An arginine, long enough to pack against and charged at its tip, sits midway along a strand of our target, a prepilin-type N-terminal cleavage/methylation domain-containing protein from Allochromatium. Every structure and binding effect here is predicted by computer, and none is measured.

The target: MRRTTFDQGRRRDQRGFSLNEALISLTVLTSGLLTLAQFQGDLHENRRQTKAQTTAINLVLDKVEELRDLAAGGETLQDGEDIAAERPGDSTRFARSWTIRPGAQSGVDEVRVVARWEGAGGELRTTGLRTLIAP

The starting minibinder: MEVYVFNFESDDEEELLDKIYDELKPIAVKYNLGLTILYDDDGNYFVSLLPFDEDDEDAPDNVVAILIKDGDAVTVVVIIN

In silico complex, binder last:
């Protein structure tokens, strides 16, 4: 190099730029989470129900992805059930169950995944998904 | 462009789900699409028809599924390009 004014000598340790981007990203994320926490404190039970509903949907989709990965690996899908949570230590627990049936097309399975949890008032809440999985 | 319209009525959510699934399954088979129905216990439904493989050259260019619920009555519109 002899282009003294240009970025050729600017190949610096990526740690410097990566740290600044990480700090900015963390600051934005932290501010967003604090705002959300404040709104949670101001809202009555309907906001908690909406968050639990979103978590249940994600847990159902997560199981579908696991089943798709198993089918792609050549495994025969089986019915099952488990207990899941958004985070370890969360008070809300989700009972997941899934059932597998042969589909109309050869090699395609009809899959139903259901998540159940107890709402804040003690009522049973349910979210489910029916889909087709091909190997 | 093909358009399919289905009308269902049921006060039993499990029966309604079965009807929606059974009516859409032939379309999914005809176009080799994955049918997904996501539902909750508040009567909300989401319907998706997507190719199993995005590299499938025989798959439609665009598929739109719209579900409209009015009390016990449900209309599903599927548009295939």
């Amino acid at each position: 190099m002899r282009r003294t004014t240009f970025d050729q000598g600017r190949r610096r340790d990526q740690r410097g730029f990566s740290l600044n981007e990480a700090l900015i990203s963390l600051t934005v994320l932290t501010s967003g989470l604090l705002t959300l926490a404040q709104f949670q404190g101001d809202l009555h039970e309907n906001r908690r129900q909406t968050k639990a509903q979103t978590t249940a949907i994600n847990l159902v989709l997560d199981k579908v992805e696991e089943l798709r990965d198993l089918a792609a690996g050549g495994e025969t899908l089986q019915d099952g059930e488990d207990i899941a949570a958004e985070r370890p230590g969360d008070s809300t627990r989700f009972a997941r169950s899934w059932t597998i049936r042969p589909g109309a097309q050869s090699g395609v399975d009809e899959v139903r995944v259901v998540a159940r949890w107890e709402g804040a008032g003690g009522e049973l809440r349910t979210t489910g998904l029916r889909t087709l999985i091909a190997p | 462009m093909e358009v399919y319209v289905f009308n269902f009525e049921s006060d039993d959510e499990e029966e309604l789900l079965d009807k929606i699934y059974d009516e859409l399954k032939p379309i999914a088979v005809k176009y080799n699409l994955g049918l997904t129905i996501l539902y909750d216990d508040d009567g909300n439904y989401f319907v998706s028809l997507l190719p199993f493989d995005e590299d499938d050259e025989d798959a439609p260019d665009n598929v739109v599924a719209i579900l409209i619920k009015d009390g016990d009555a449900v209309t599903v519109v599927v548009i295939i390009n």

That arginine is R130. The binder lays its second strand alongside the target's residues 126 to 132, while its first helix faces the target's E110, R112 and R130. Each mutant makes changes to the incumbent, the best binder so far.

How does the K19→E mutant bind compared with the starting design? More weakly, by prediction. The binder's K19, on the first helix, has no steady target contact, and the mutant's pose is too uncertain to explain the loss.

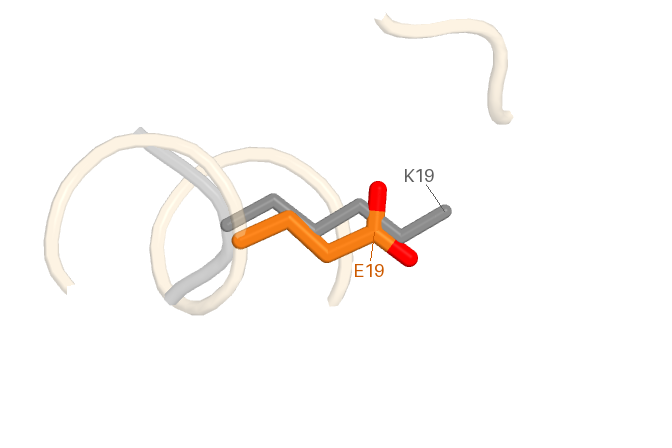
K19→E, with the old side chain gray and the new one orange; target residues, blue in these close-ups, are too distant to appear. The close-ups each come from a single predicted structure, whose polar contacts are dashed; only those that persist from model to model count as bonds in the text.

Would Y21→W be a gain or a loss? A large predicted gain. The tyrosine, on the first helix, rests against the target's E110 and R130. In a shifted pose, tryptophan keeps both, hydrogen-bonds to E110 and reaches T131 and L132, probably because its broader ring covers more of the strand. This becomes the incumbent.

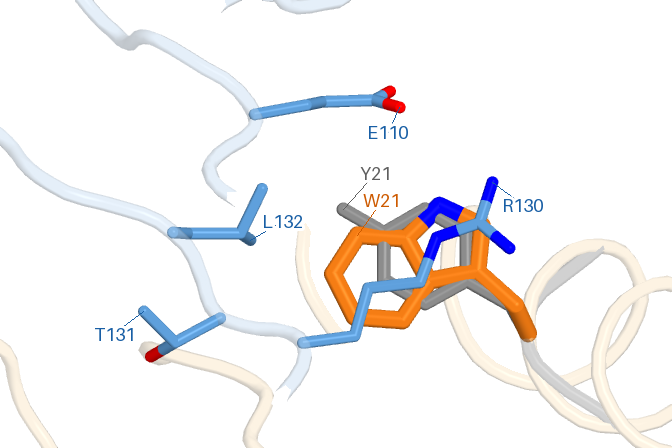
Y21→W by the target's E110, R130, T131 and L132, with the old binder overlaid on the new pose.

Is A59→G affinity-enhancing, affinity-reducing or neutral? Neutral, as modelled. Neither residue at this loop position holds a steady target contact, and the incumbent stays.

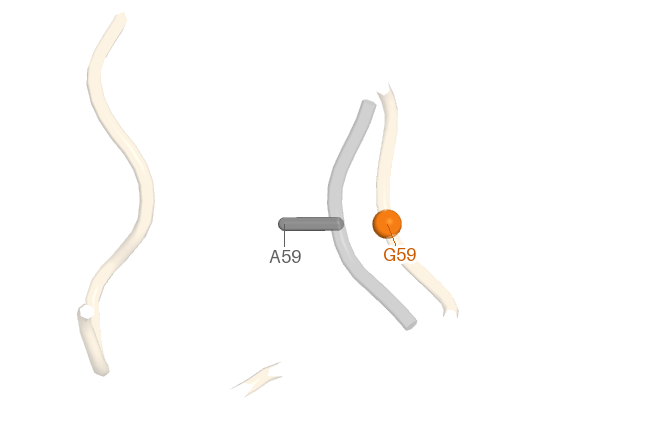
A59→G, with the old binder overlaid and no target residue nearby.

Is binding lost with T36→Q, D40→L and D41→W? Yes, predicted binding declines steeply. On the second strand, glutamine gives up threonine's hydrogen bond to the target's T131 and its packing on L129. Leucine and tryptophan find the target's Q53, but the binder's following loop loses both salt bridges to R125, from D41 and D42. The new contacts seem poor compensation.

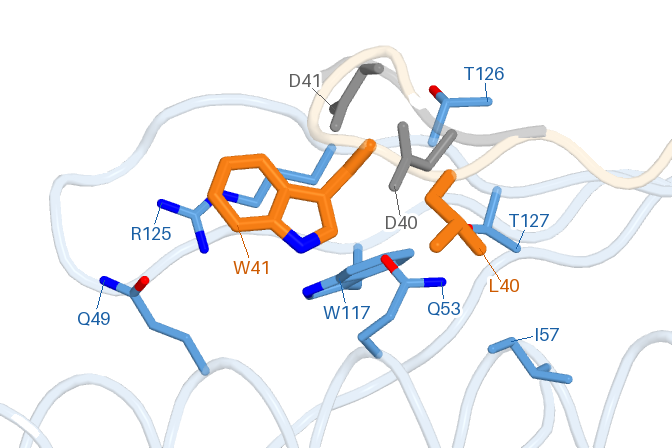
D40→L and D41→W among the target's Q53, I57, W117, R125 and T126.

Is the effect of E14→W, T36→S and D61→G positive, negative or null? Null, in the prediction. The first helix loses its salt bridge to the target's R112, and position 61 touches nothing steadily. Serine sheds threonine's packing but still hydrogen-bonds to T131, suggesting that the hydroxyl is what counts.

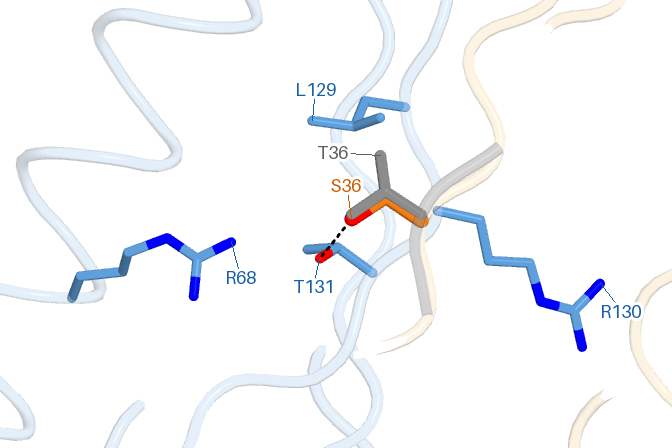
T36→S near the target's L129, R130 and T131, with the old binder overlaid.

What is the effect of W21→Q, D40→P and N44→F? Negative, and by a wide computed margin. Glutamine hydrogen-bonds to the target's E110 and R130 but loses all the ring's packing, a likely cost. Proline only grazes the target and phenylalanine makes no steady contact, though either could contribute.

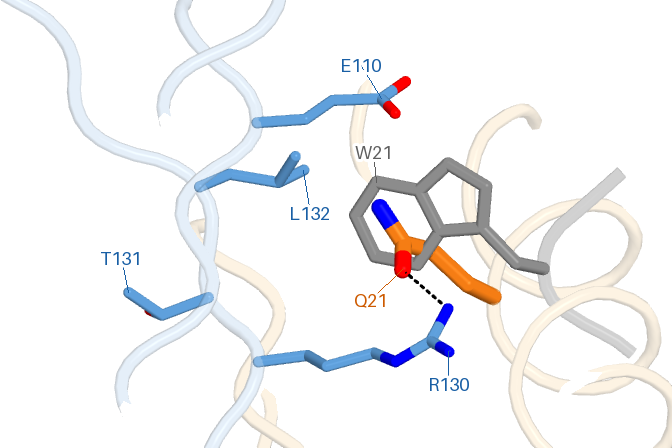
W21→Q beside the target's E110, R130, T131 and L132.

How does the mutant with A28→G, L35→M and N81→H bind? Much as the incumbent is predicted to. Methionine keeps leucine's backbone bonds to the target's T131 and L132, and its packing on L132. The other two positions have little or no contact.

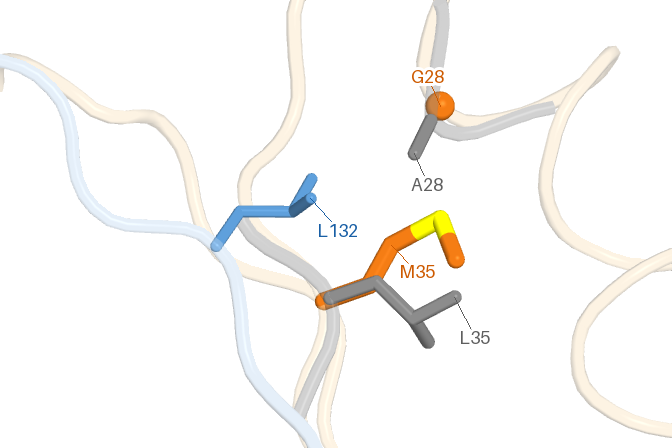
L35→M and A28→G near the target's L132.

Would I79→H be a gain or a loss? Neither is predicted. On the binder's last strand, neither side chain engages the target steadily.

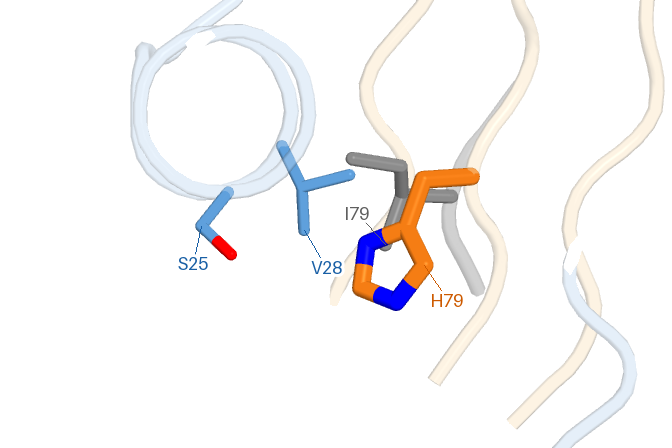
I79→H near the target's S25 and V28.

How should we classify G34→S? As affinity-enhancing, in the model. Glycine, on the second strand, only brushes the target's L132, whereas serine hydrogen-bonds to that residue's backbone. The small hydroxyl plausibly secures this end of the strand pairing, and the mutant becomes the incumbent.

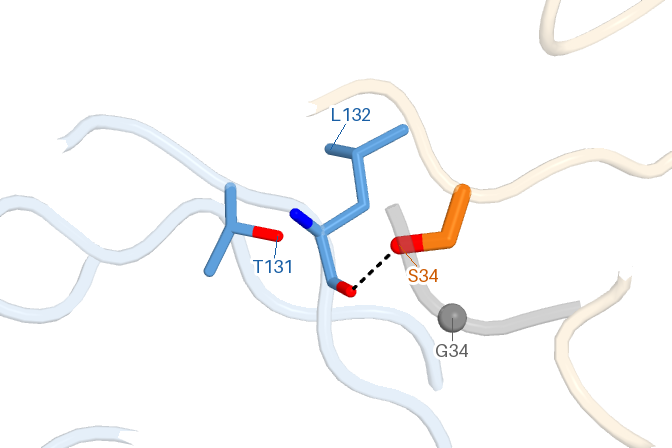
G34→S beside the target's T131 and L132.

Is binding lost with Y39→F, D41→E and N62→D? Yes, the predicted decline is large. Without tyrosine's hydroxyl, the binder's residue 39 still packs but cannot hydrogen-bond to the target's R112. The longer glutamate keeps the R125 salt bridge yet loses the backbone pairing with T126. Position 62 loses only glancing contacts, and no single change can be blamed.

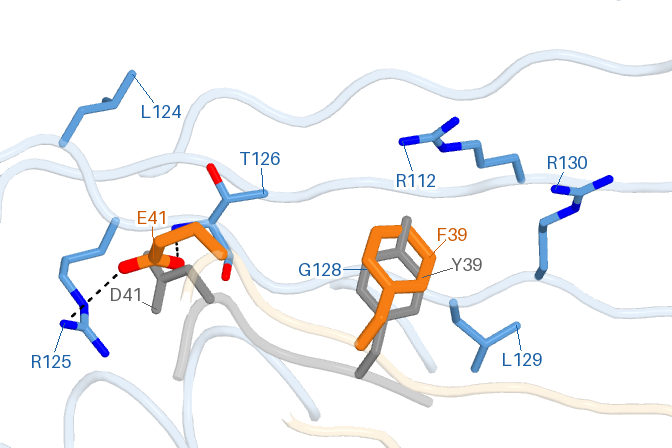
Y39→F and D41→E along the target's R112, R125, T126, G128 and L129.

With serine now at 34, is A59→G positive, negative or null? The computed effect is null. This loop position again has no steady target contact.

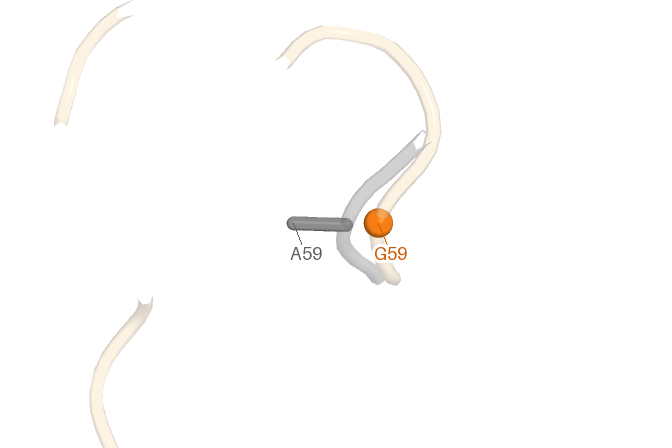
A59→G with the old binder overlaid, too far from the target for its residues to be drawn.

What, do E14→D, I37→E and N44→D do? The prediction is negative. The shorter aspartate at 14 loses salt bridges to the target's R112 and R130, while position 44 stays out of contact. Glutamate at 37 keeps the backbone pairing with R130 and adds a salt bridge, but the binder's L17 stops packing on that arginine. An extra charge pair is no guarantee of improvement.

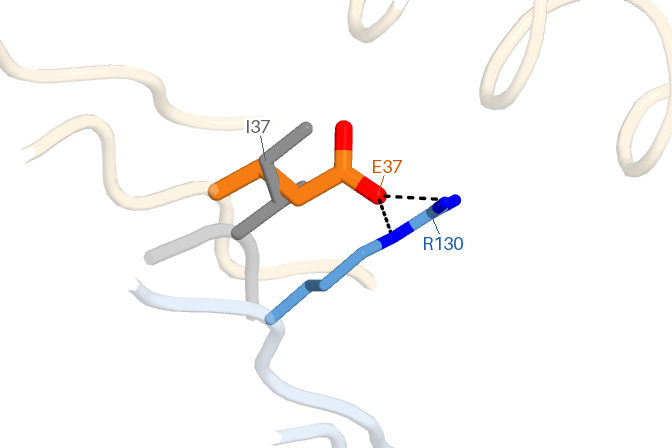
I37→E beside the target's R130.

How does the mutant with E14→D, K25→E and L35→N bind? About as tightly as the incumbent, in the model. The first helix loses its salt bridges from 14 and from K25 to the target's E110. Asparagine retains backbone pairing and packing with L132, and the binder's S34 gains a hydrogen bond to T131. Those salt bridges appear dispensable.

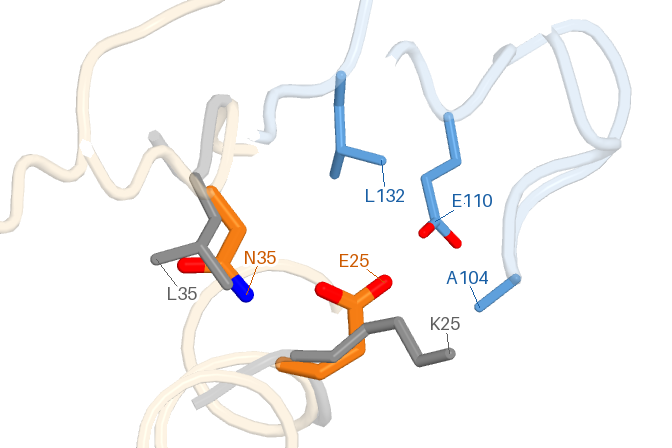
L35→N and K25→E near the target's A104, E110 and L132.

Would I37→Q be a gain or a loss? A predicted loss. Backbone pairing with the target's R130 survives, but the binder's L17 comes off R130 and its Y39 comes off L129. Both polar replacements disturb L17, so isoleucine, a good strand former, may hold its neighbours in place.

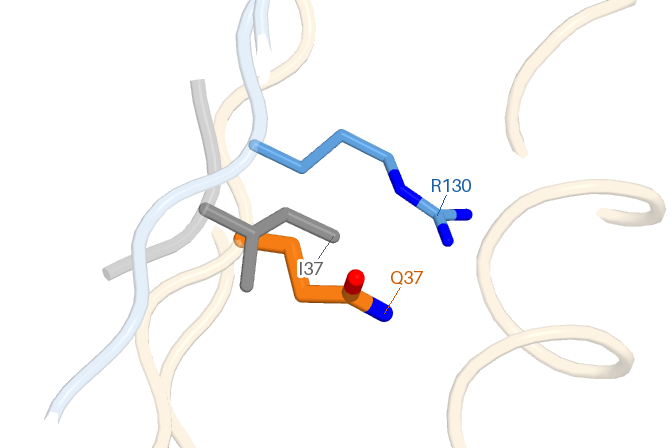
I37→Q beside the target's R130.

How do we classify D18→Q, T36→I and Y39→Q together? As strongly affinity-reducing, by prediction. The salt bridge from 18 to the target's R130 becomes a neutral hydrogen bond, isoleucine cannot hydrogen-bond to T131, and glutamine at 39 loses the ring's packing on G128 and L129 and its bond to R112. Any of these could matter.

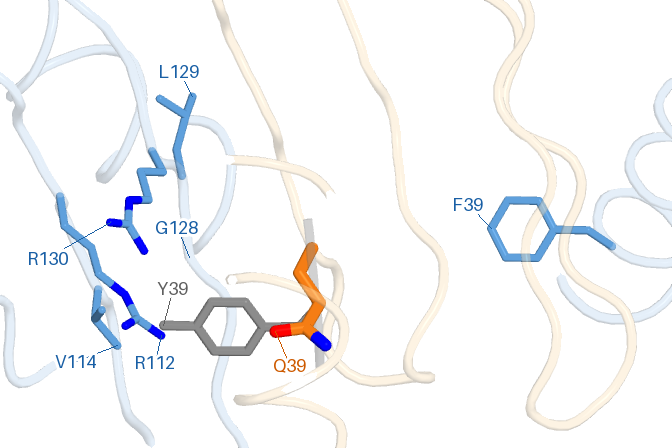
The binder's Y39→Q near the target's F39, R112, G128 and L129.

Is binding lost with E13→P, I20→M and K25→E, all on the first helix? No, it is predicted to improve. Positions 13 and 20 make no steady target contact. Residue 25 trades its salt bridge with the target's E110 for packing and a hydrogen bond to the backbone of A104, and the shifted pose brings the binder's F46 against the target's F39. K25→E also appeared in a neutral mutant, so the credit stays with the trio, which passes into the new incumbent.

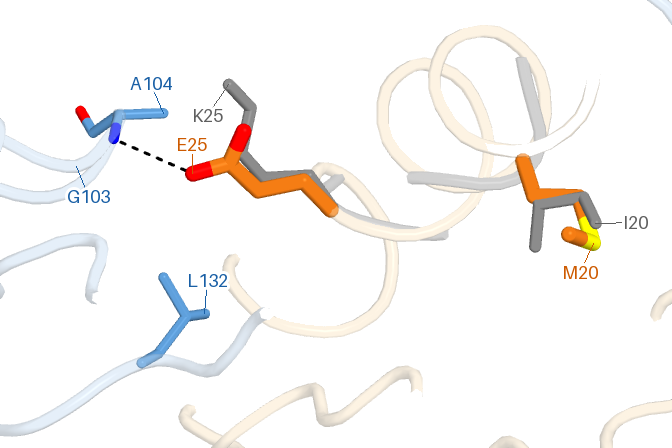
K25→E and I20→M with the target's G103, A104 and L132, and the old binder overlaid.

Is N62→Y positive, negative or null? Null, as computed. Asparagine, on the fourth strand, only skims the target's L29, and tyrosine finds no steady partner.

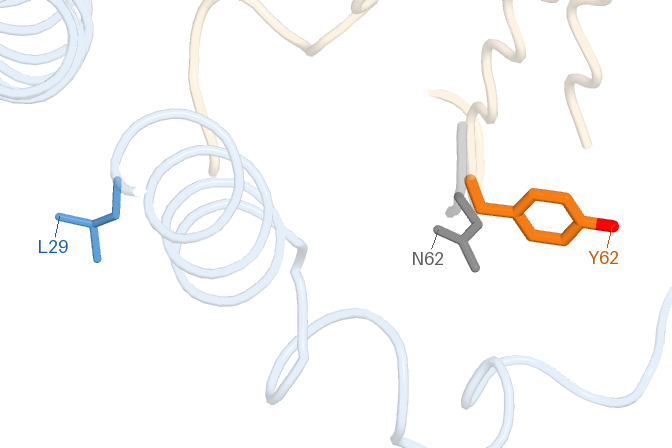
N62→Y near the target's L29.

What is the effect of L17→Y? Negative, says the model. Tyrosine still packs on the target's R130 and adds a hydrogen bond to its backbone, but the binder's L35, Y39 and F46 all lose packing. The bulkier ring may push the partners out of fit.

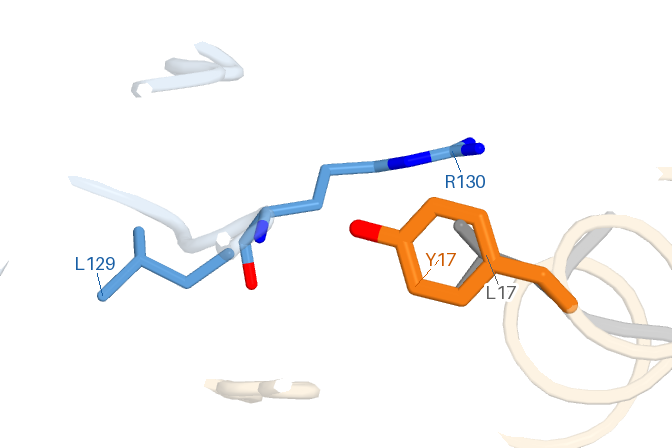
L17→Y beside the target's L129 and R130.

How does the mutant with W21→Y, D42→L and I66→F bind? Far more weakly than the incumbent, by prediction. Tyrosine no longer reaches the target's T131 and L132, leucine cannot form the salt bridge to R125, and position 66 stays out of contact. The first two are the likely costs.

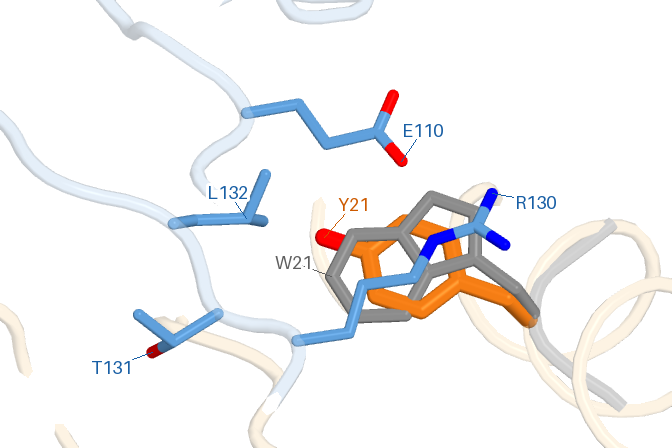
W21→Y by the target's E110, R130, T131 and L132, with the old binder overlaid.

The best design therefore carries E13→P, I20→M, Y21→W, K25→E and G34→S. It has a confidently modelled interface and is predicted to bind far better than the start.

Its sequence: MEVYVFNFESDDPEELLDKMWDELEPIAVKYNLSLTILYDDDGNYFVSLLPFDEDDEDAPDNVVAILIKDGDAVTVVVIIN

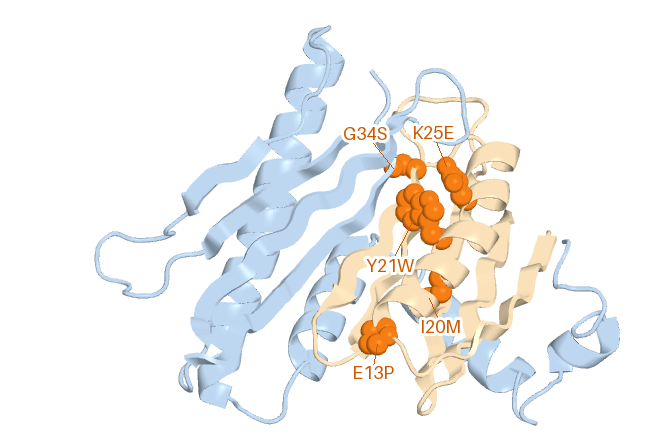
The final complex, with the target pale blue, the binder pale orange and the changed side chains as orange spheres.

What does this target want? The predictions favor a binder strand paired with its residues 126 to 132, through the backbone of binder positions 35, 37, 39 and 41. Along that strand they favor serine at 34, a small hydroxyl at 36 and isoleucine at 37, while 35 tolerates variety. On the helix, they favor tryptophan at 21, spread across the target's E110, R130, T131 and L132, and leucine at 17 against R130.

On evidence from combined changes only, they also favor tyrosine at 39, aspartate at 18 facing the target's R130, and aspartates at 41 and 42 facing R125. The binder's F46 and F52 add hydrophobic packing at the flanks, though neither is varied here.

The predictions argue against a smaller side chain at 21, tyrosine at 17, a polar residue at 37 and glutamate at 19. Above all, they discourage buying one new hydrogen bond or salt bridge at the cost of packing along the target's strand.